# Mutating a nanobody against a putative Se/S carrier protein

The starting design is a nanobody that sits across helix and strand residues of its target, a putative Se/S carrier protein-like domain-containing protein from Bacillales. Every structure and binding outcome here is a computed prediction, with nothing measured at the bench.

Target sequence: MDEELLIAFDSTQQALRAEMLLEYAGIEIDIFPTPKEITAGCAMSIQFFRGALGEVRKIVEEQSVEIRGIFREMEEGGYALIGEKEGLDE

Starting nanobody: EVQLVESGGGLVQPGGSLTLSCAASGSISSLDVMAWYRQAPGKKRELVAGITRGGGTEYMDSVKGRFTISRDNAKNSVYLQMNSLRAEDTAVYYCAALRIDYTVERYWGQGTLVTVSS

Residues are numbered sequentially along each chain, not by an antibody scheme. The binder's CDR2 meets the target's helical residues Thr12, Gln13, Leu16 and Arg17, and Val33 of CDR1 also rests on Leu16. In the framework, Tyr37 hydrogen-bonds to target Glu19, while Leu47 lies against target Glu19 and Met20. CDR3 covers a nonpolar target patch formed by Ile31, Phe32, Pro33, Ala43 and Met44.

Each mutant is built on, and compared with, the best design so far, called the template.

## I100V

Ile100 in CDR3 rests on the target's Ala43 and Met44. What happens when I100V trims it by one carbon?

The modelled interaction gets stronger, and this mutant becomes the template. Val100 keeps both neighbours and adds target Pro33, while binder Leu47 leaves target Glu19. The smaller side chain may let the loop settle more comfortably.

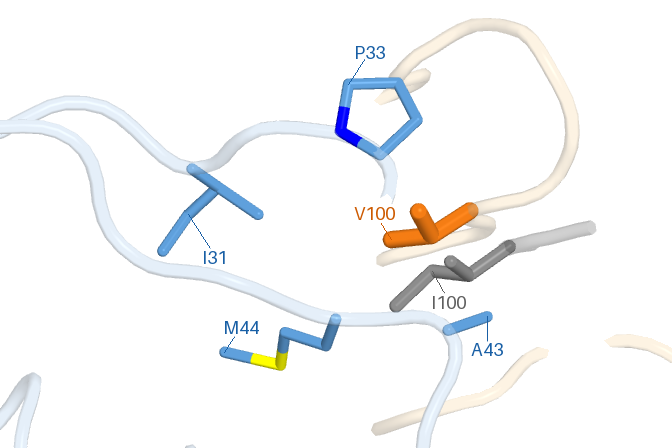
I100V is shown with the old side chain in gray, the new one in orange, and target Ile31, Pro33, Ala43 and Met44 in blue. Dashes in these pictures mark polar contacts in a single prediction; the description keeps to bonds found in a majority of the models.

## V104I

Val104, also in CDR3, lies across target Ile31, Phe32 and Pro33. How does this strand take the extra carbon of V104I?

The mutant is predicted to bind far worse. Ile104 touches the same residues, so the contacts offer no explanation, though a tight fit is plausible.

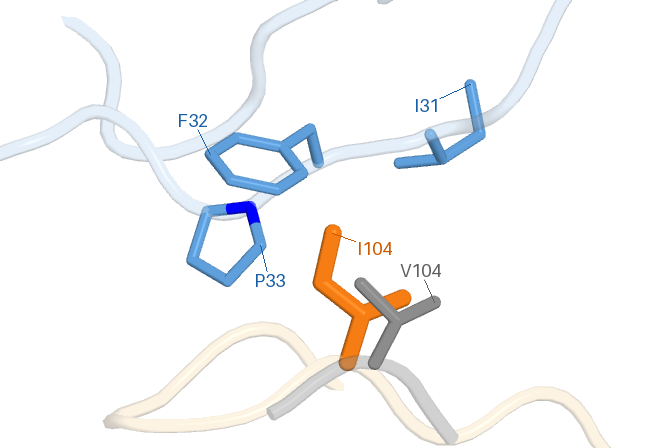
V104I is shown with target Ile31, Phe32 and Pro33.

## T52V and Y102S

Thr52 in CDR2 sits against target Thr12 and Gln13, while Tyr102 in CDR3 grazes target Pro33. What comes of combining T52V and Y102S?

Predicted binding improves, and both mutations enter the template. Val52 adds target Leu16 to threonine's contacts, and Ser102 still only grazes Pro33. Trading a hydroxyl for a methyl plausibly suits the leucine, but neither mutation can be credited alone.

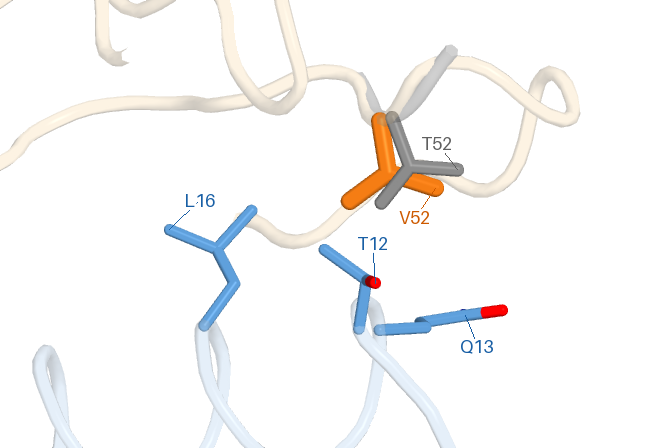
T52V appears beside target Thr12, Gln13 and Leu16.

## D32N

Asp32 in CDR1 just brushes target Thr12. Does it matter if D32N removes the charge and keeps the shape?

It does: the modelled interaction gets weaker. Asn32 still brushes Thr12, but binder Val100 loses target Met44, so the effect may be indirect.

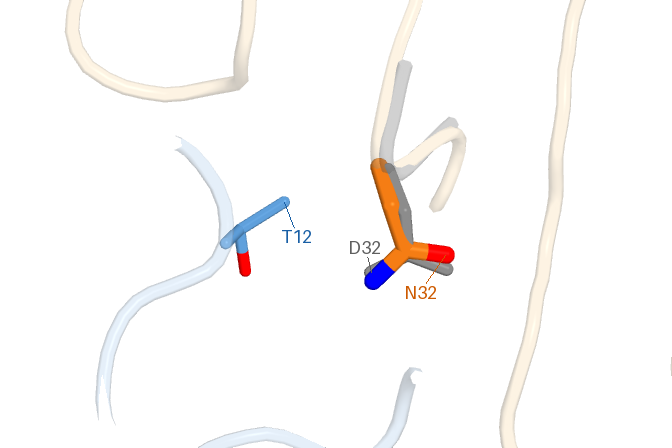
D32N is drawn next to target Thr12.

## V100L

The binder's Val100 meets target Pro33, Ala43 and Met44. What follows when V100L lengthens it and moves the branch outward?

Predicted binding falls sharply. Leu100 keeps only Met44, and binder Val104 loses target Phe32, although binder Leu47 gains target Leu16. Leucine's shape probably unseats CDR3.

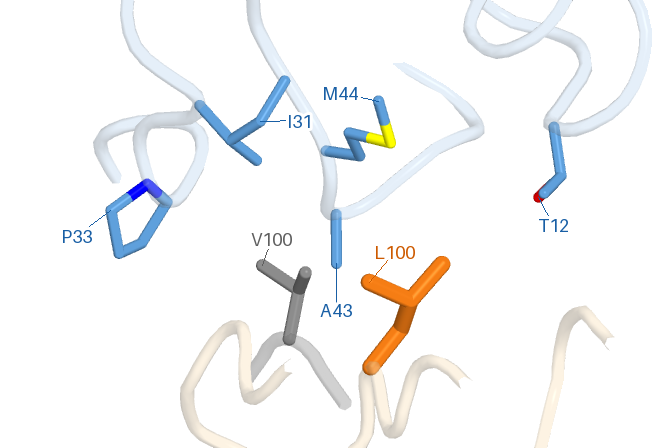
V100L is shown among target Thr12, Ile31, Pro33, Ala43 and Met44.

## V52S

The template's Val52 touches target Thr12, Gln13 and Leu16. How does the small, polar serine of V52S fare there?

The modelled interaction gets much weaker. Ser52 reaches only Thr12, which suggests that this site needs some nonpolar bulk against the helix.

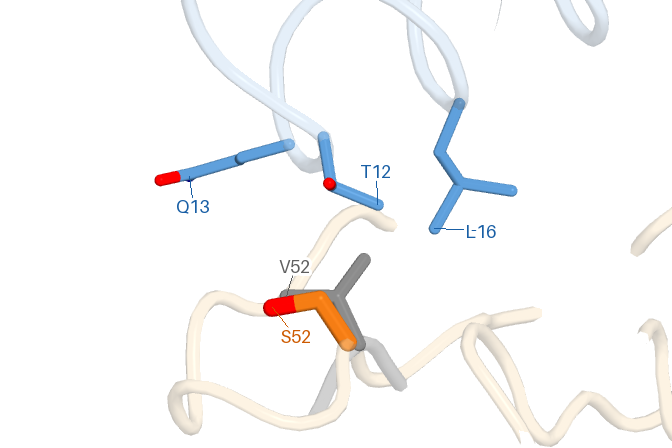
V52S is drawn with target Thr12, Gln13 and Leu16.

## G56H

Gly56 in CDR2 makes only glancing contact with target Gln13. What does G56H do by placing a polar ring here?

This mutant is predicted to bind far worse. His56 lies against Gln13 and hydrogen-bonds to it, and binder Met60 gains target Tyr24. However, Gln13 loses its contact with binder Val52 and its backbone hydrogen bond with binder Thr57, while binder Val100 leaves target Pro33. The new bond seems to displace a better arrangement.

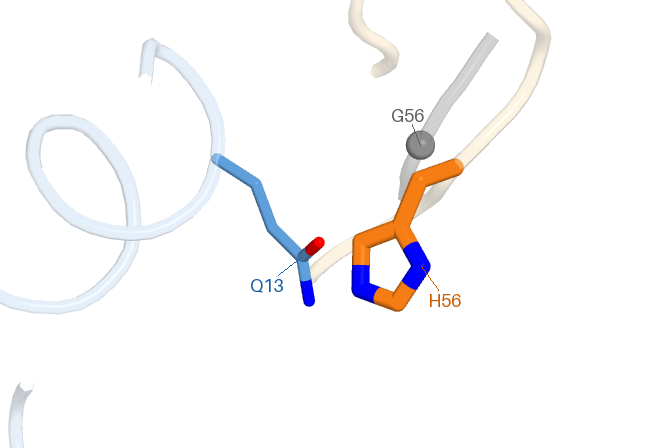
G56H appears beside target Gln13.

## V52Q and V104L

Binder Val52 contacts target Thr12, Gln13 and Leu16, and binder Val104 covers target Ile31, Phe32 and Pro33. What if V52Q and V104L lengthen both?

The result is a much weaker modelled interaction. Gln52 loses Leu16, while Leu104 keeps its partners. Contacts shift elsewhere too: binder Leu47 gains a backbone hydrogen bond with target Glu23, and binder Leu98 and Val100 lose target Met44 and Pro33, respectively. Either mutation could be responsible.

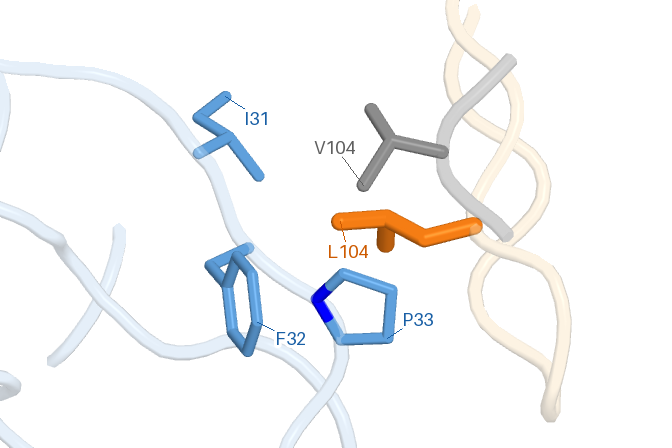
V104L is shown against target Ile31, Phe32 and Pro33.

## I51Y

Ile51 in CDR2 scarcely reaches target Leu16. What does the larger, aromatic side chain of I51Y bring?

Predicted binding is far worse. Tyr51 finds no lasting target contact, and Leu16 now meets binder Leu47 instead of binder Glu58. This position commonly faces the nanobody's core, so the ring may distort the support for CDR2.

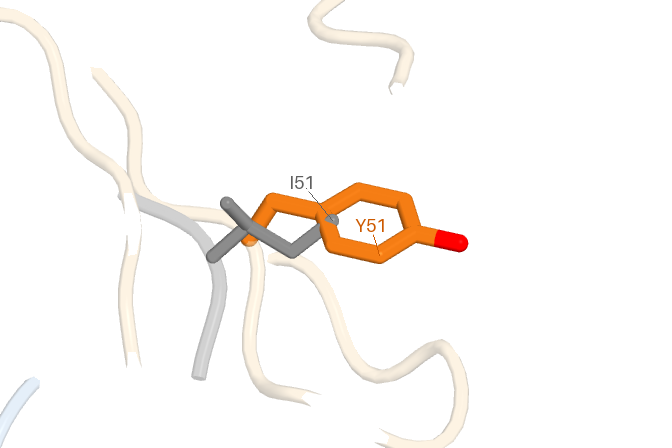
I51Y is shown with no target residue near enough to draw.

## V100I and S102R

In CDR3, Val100 rests on target Pro33, Ala43 and Met44, and Ser102 skims Pro33. How does restoring isoleucine with V100I work alongside the positive charge of S102R?

The pair is predicted to bind worse. Both positions keep their contacts, and binder Leu47 gains target Leu16, so the contacts do not account for the decline. Since Ile100 reaches Pro33 here, valine's earlier advantage may lie in fit more than in that contact.

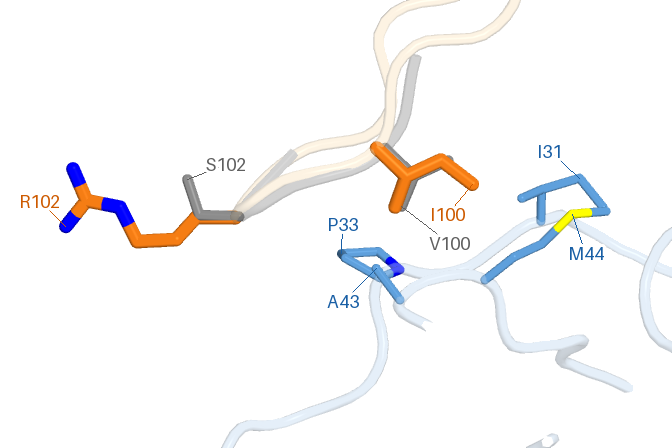
V100I and S102R are drawn with target Ile31, Pro33, Ala43 and Met44.

## V52I and G56A

In CDR2, Val52 meets target Thr12, Gln13 and Leu16, and Gly56 grazes Gln13. What happens when V52I and G56A add a carbon to each?

The modelled interaction weakens greatly. Both residues keep their partners, while binder Glu58 trades target Leu16 for Met20. Crowding or a backbone shape that needs glycine could explain this, but the two mutations cannot be separated.

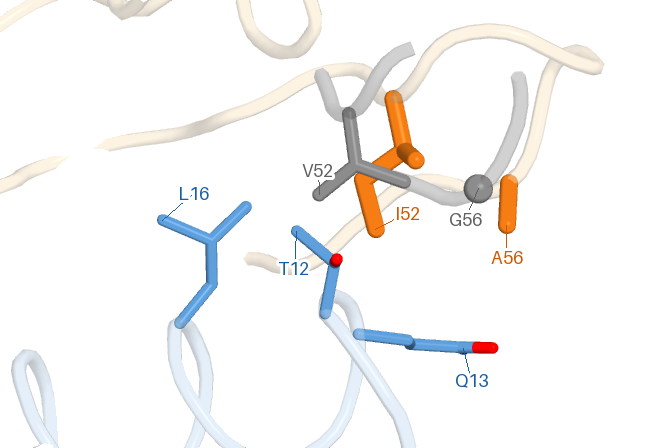
V52I and G56A appear with target Thr12, Gln13 and Leu16.

## V52Y

How does the site formed by target Thr12, Gln13 and Leu16 respond when V52Y replaces the binder's valine with an aromatic ring?

The mutant is predicted to bind far worse. Its placement on the target is too uncertain to read contacts from, though tyrosine may simply be too large.

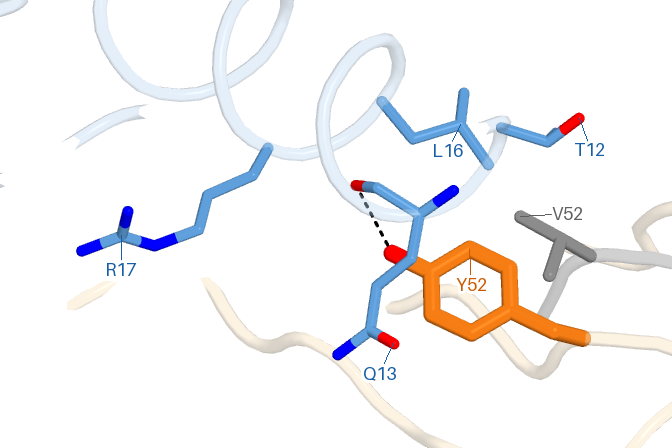
V52Y is drawn with target Thr12, Gln13, Leu16 and Arg17.

## L31M

The binder's Leu31, in CDR1, has no consistent contact with the target. Does the more flexible methionine of L31M change anything?

The modelled interaction gets stronger, and Met31 joins the template. It has no consistent target contact either, so the contacts leave the gain unexplained. An effect on the shape of CDR1 is one possibility.

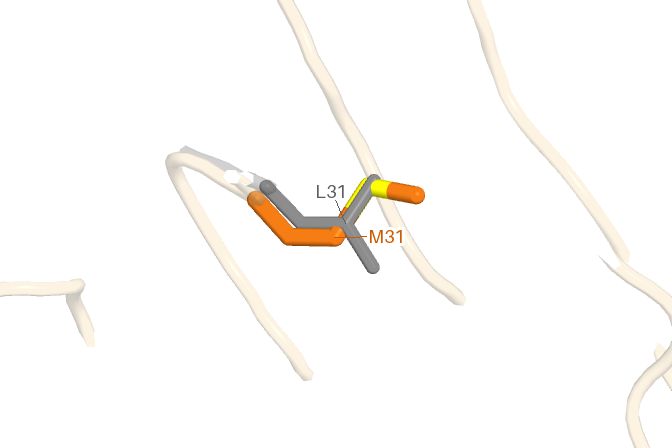
L31M is shown with no target residue close enough to include.

## V104Y

Binder Val104 lies on target Ile31, Phe32 and Pro33. What does V104Y do by offering this nonpolar strand a ring?

Predicted binding drops steeply. Tyr104 gives up Phe32 and extends to target Ala43 and Met44. Among other shifts, binder Tyr37 loses its hydrogen bond to target Glu19, and binder Val52 leaves target Thr12. The ring appears to push the whole nanobody into a different position.

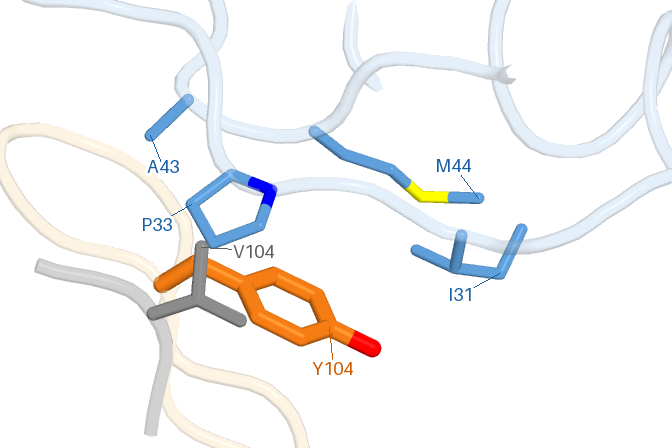
V104Y is shown with target Ile31, Pro33, Ala43 and Met44, with the old binder laid onto the new pose.

## G50A

Gly50 in CDR2 lightly touches target Leu16. What is the effect of giving it a methyl group through G50A?

The modelled interaction gets much weaker. Ala50 presses on Leu16, but binder Glu58 moves from target Leu16 and Arg17 to Met20. Binder Leu47 gains a backbone hydrogen bond with target Glu23, and binder Arg106 a salt bridge with target Asp30. Glycine probably leaves room that the helix needs.

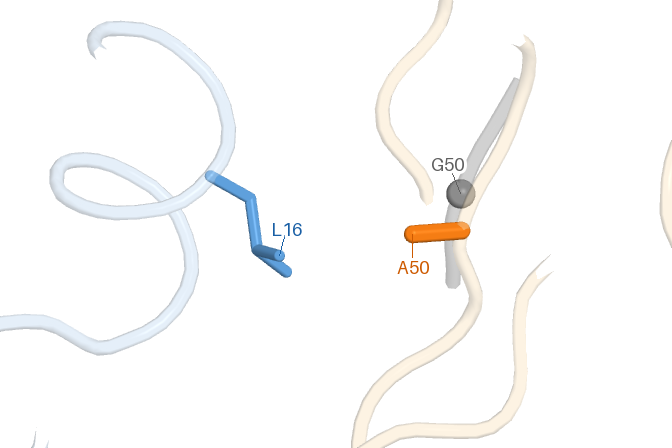
G50A appears next to target Leu16.

## T103G

Thr103 in CDR3 only brushes target Pro33. What happens when T103G removes its side chain?

Predicted binding stays about the same, and the template keeps threonine. Gly103 brushes Pro33 too, suggesting that this side chain contributes little.

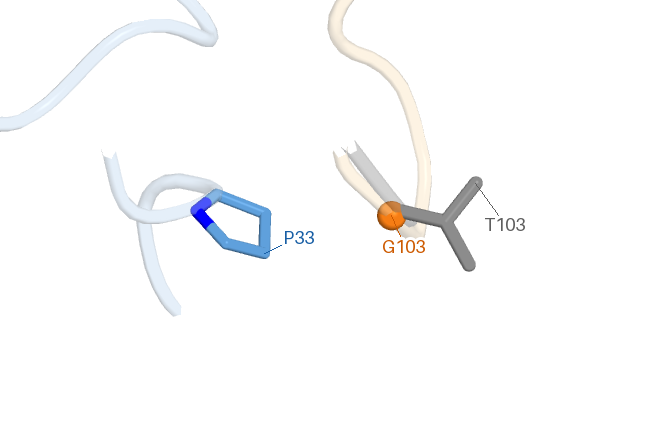
T103G is drawn beside target Pro33.

## V100F and D101I

Binder Val100 sits on target Pro33, Ala43 and Met44, while its neighbour Asp101 skims Pro33 and Ala43. How do the larger nonpolar side chains of V100F and D101I fare?

Together they are predicted to bind far worse. Phe100 keeps Met44 and gains target Ile31, but loses Pro33 and Ala43. Ile101 makes no lasting contact, and binder Leu98 leaves Met44. An oversized residue at 100 would fit the earlier mutants, though losing the aspartate may also matter.

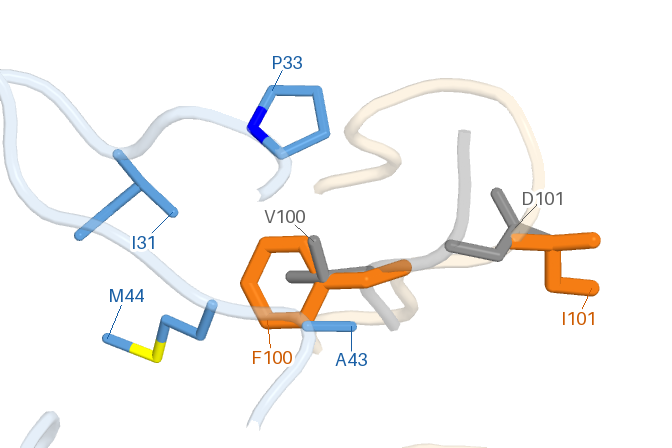
V100F and D101I are shown with target Ile31, Pro33, Ala43 and Met44.

## The final design

The best design carries L31M, T52V, I100V and Y102S. It is predicted to bind far better than the start, with a confidently modelled interface.

Final nanobody: EVQLVESGGGLVQPGGSLTLSCAASGSISSMDVMAWYRQAPGKKRELVAGIVRGGGTEYMDSVKGRFTISRDNAKNSVYLQMNSLRAEDTAVYYCAALRVDSTVERYWGQGTLVTVSS

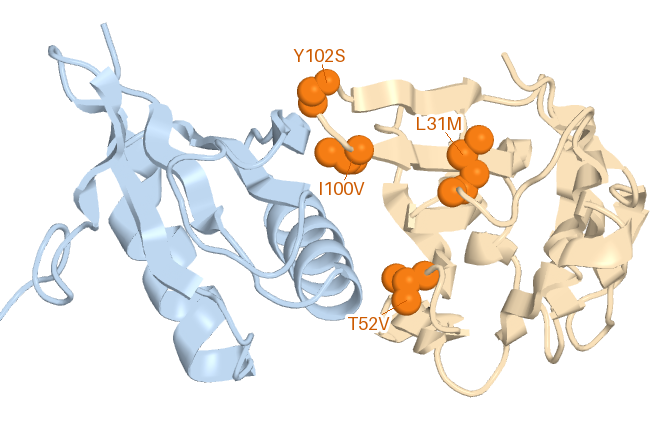
The final complex shows the target in pale blue and the binder in pale orange, with side chains that differ from the start as orange spheres.

## What this target wants from a binder

On the target's nonpolar patch, the predictions favor compact, branched side chains in CDR3. Binder Val100 covers target Pro33, Ala43 and Met44, with binder Leu98 also on Met44, and binder Val104 covers target Ile31, Phe32 and Pro33. Every mutant that enlarges either valine is predicted to bind worse.

Along the helix, they favor valine at binder position 52, which meets target Thr12 and Gln13 in the final model, and glycine at binder positions 50 and 56. Gln13 hydrogen-bonds with the binder's Thr57 and Glu58, while target Leu16 lies against binder Val33 and Glu58. Farther along, target Glu19 takes a hydrogen bond from binder Tyr37 and a salt bridge from binder Arg106, and target Met20 meets the nonpolar framework residues Leu47 and Met60.

The predictions also favor Met31 and Asp32 in CDR1, although these make little or no target contact. They disfavor serine or tyrosine at binder position 52, tyrosine at 51, and added bulk that gains a local contact while disturbing those already in place.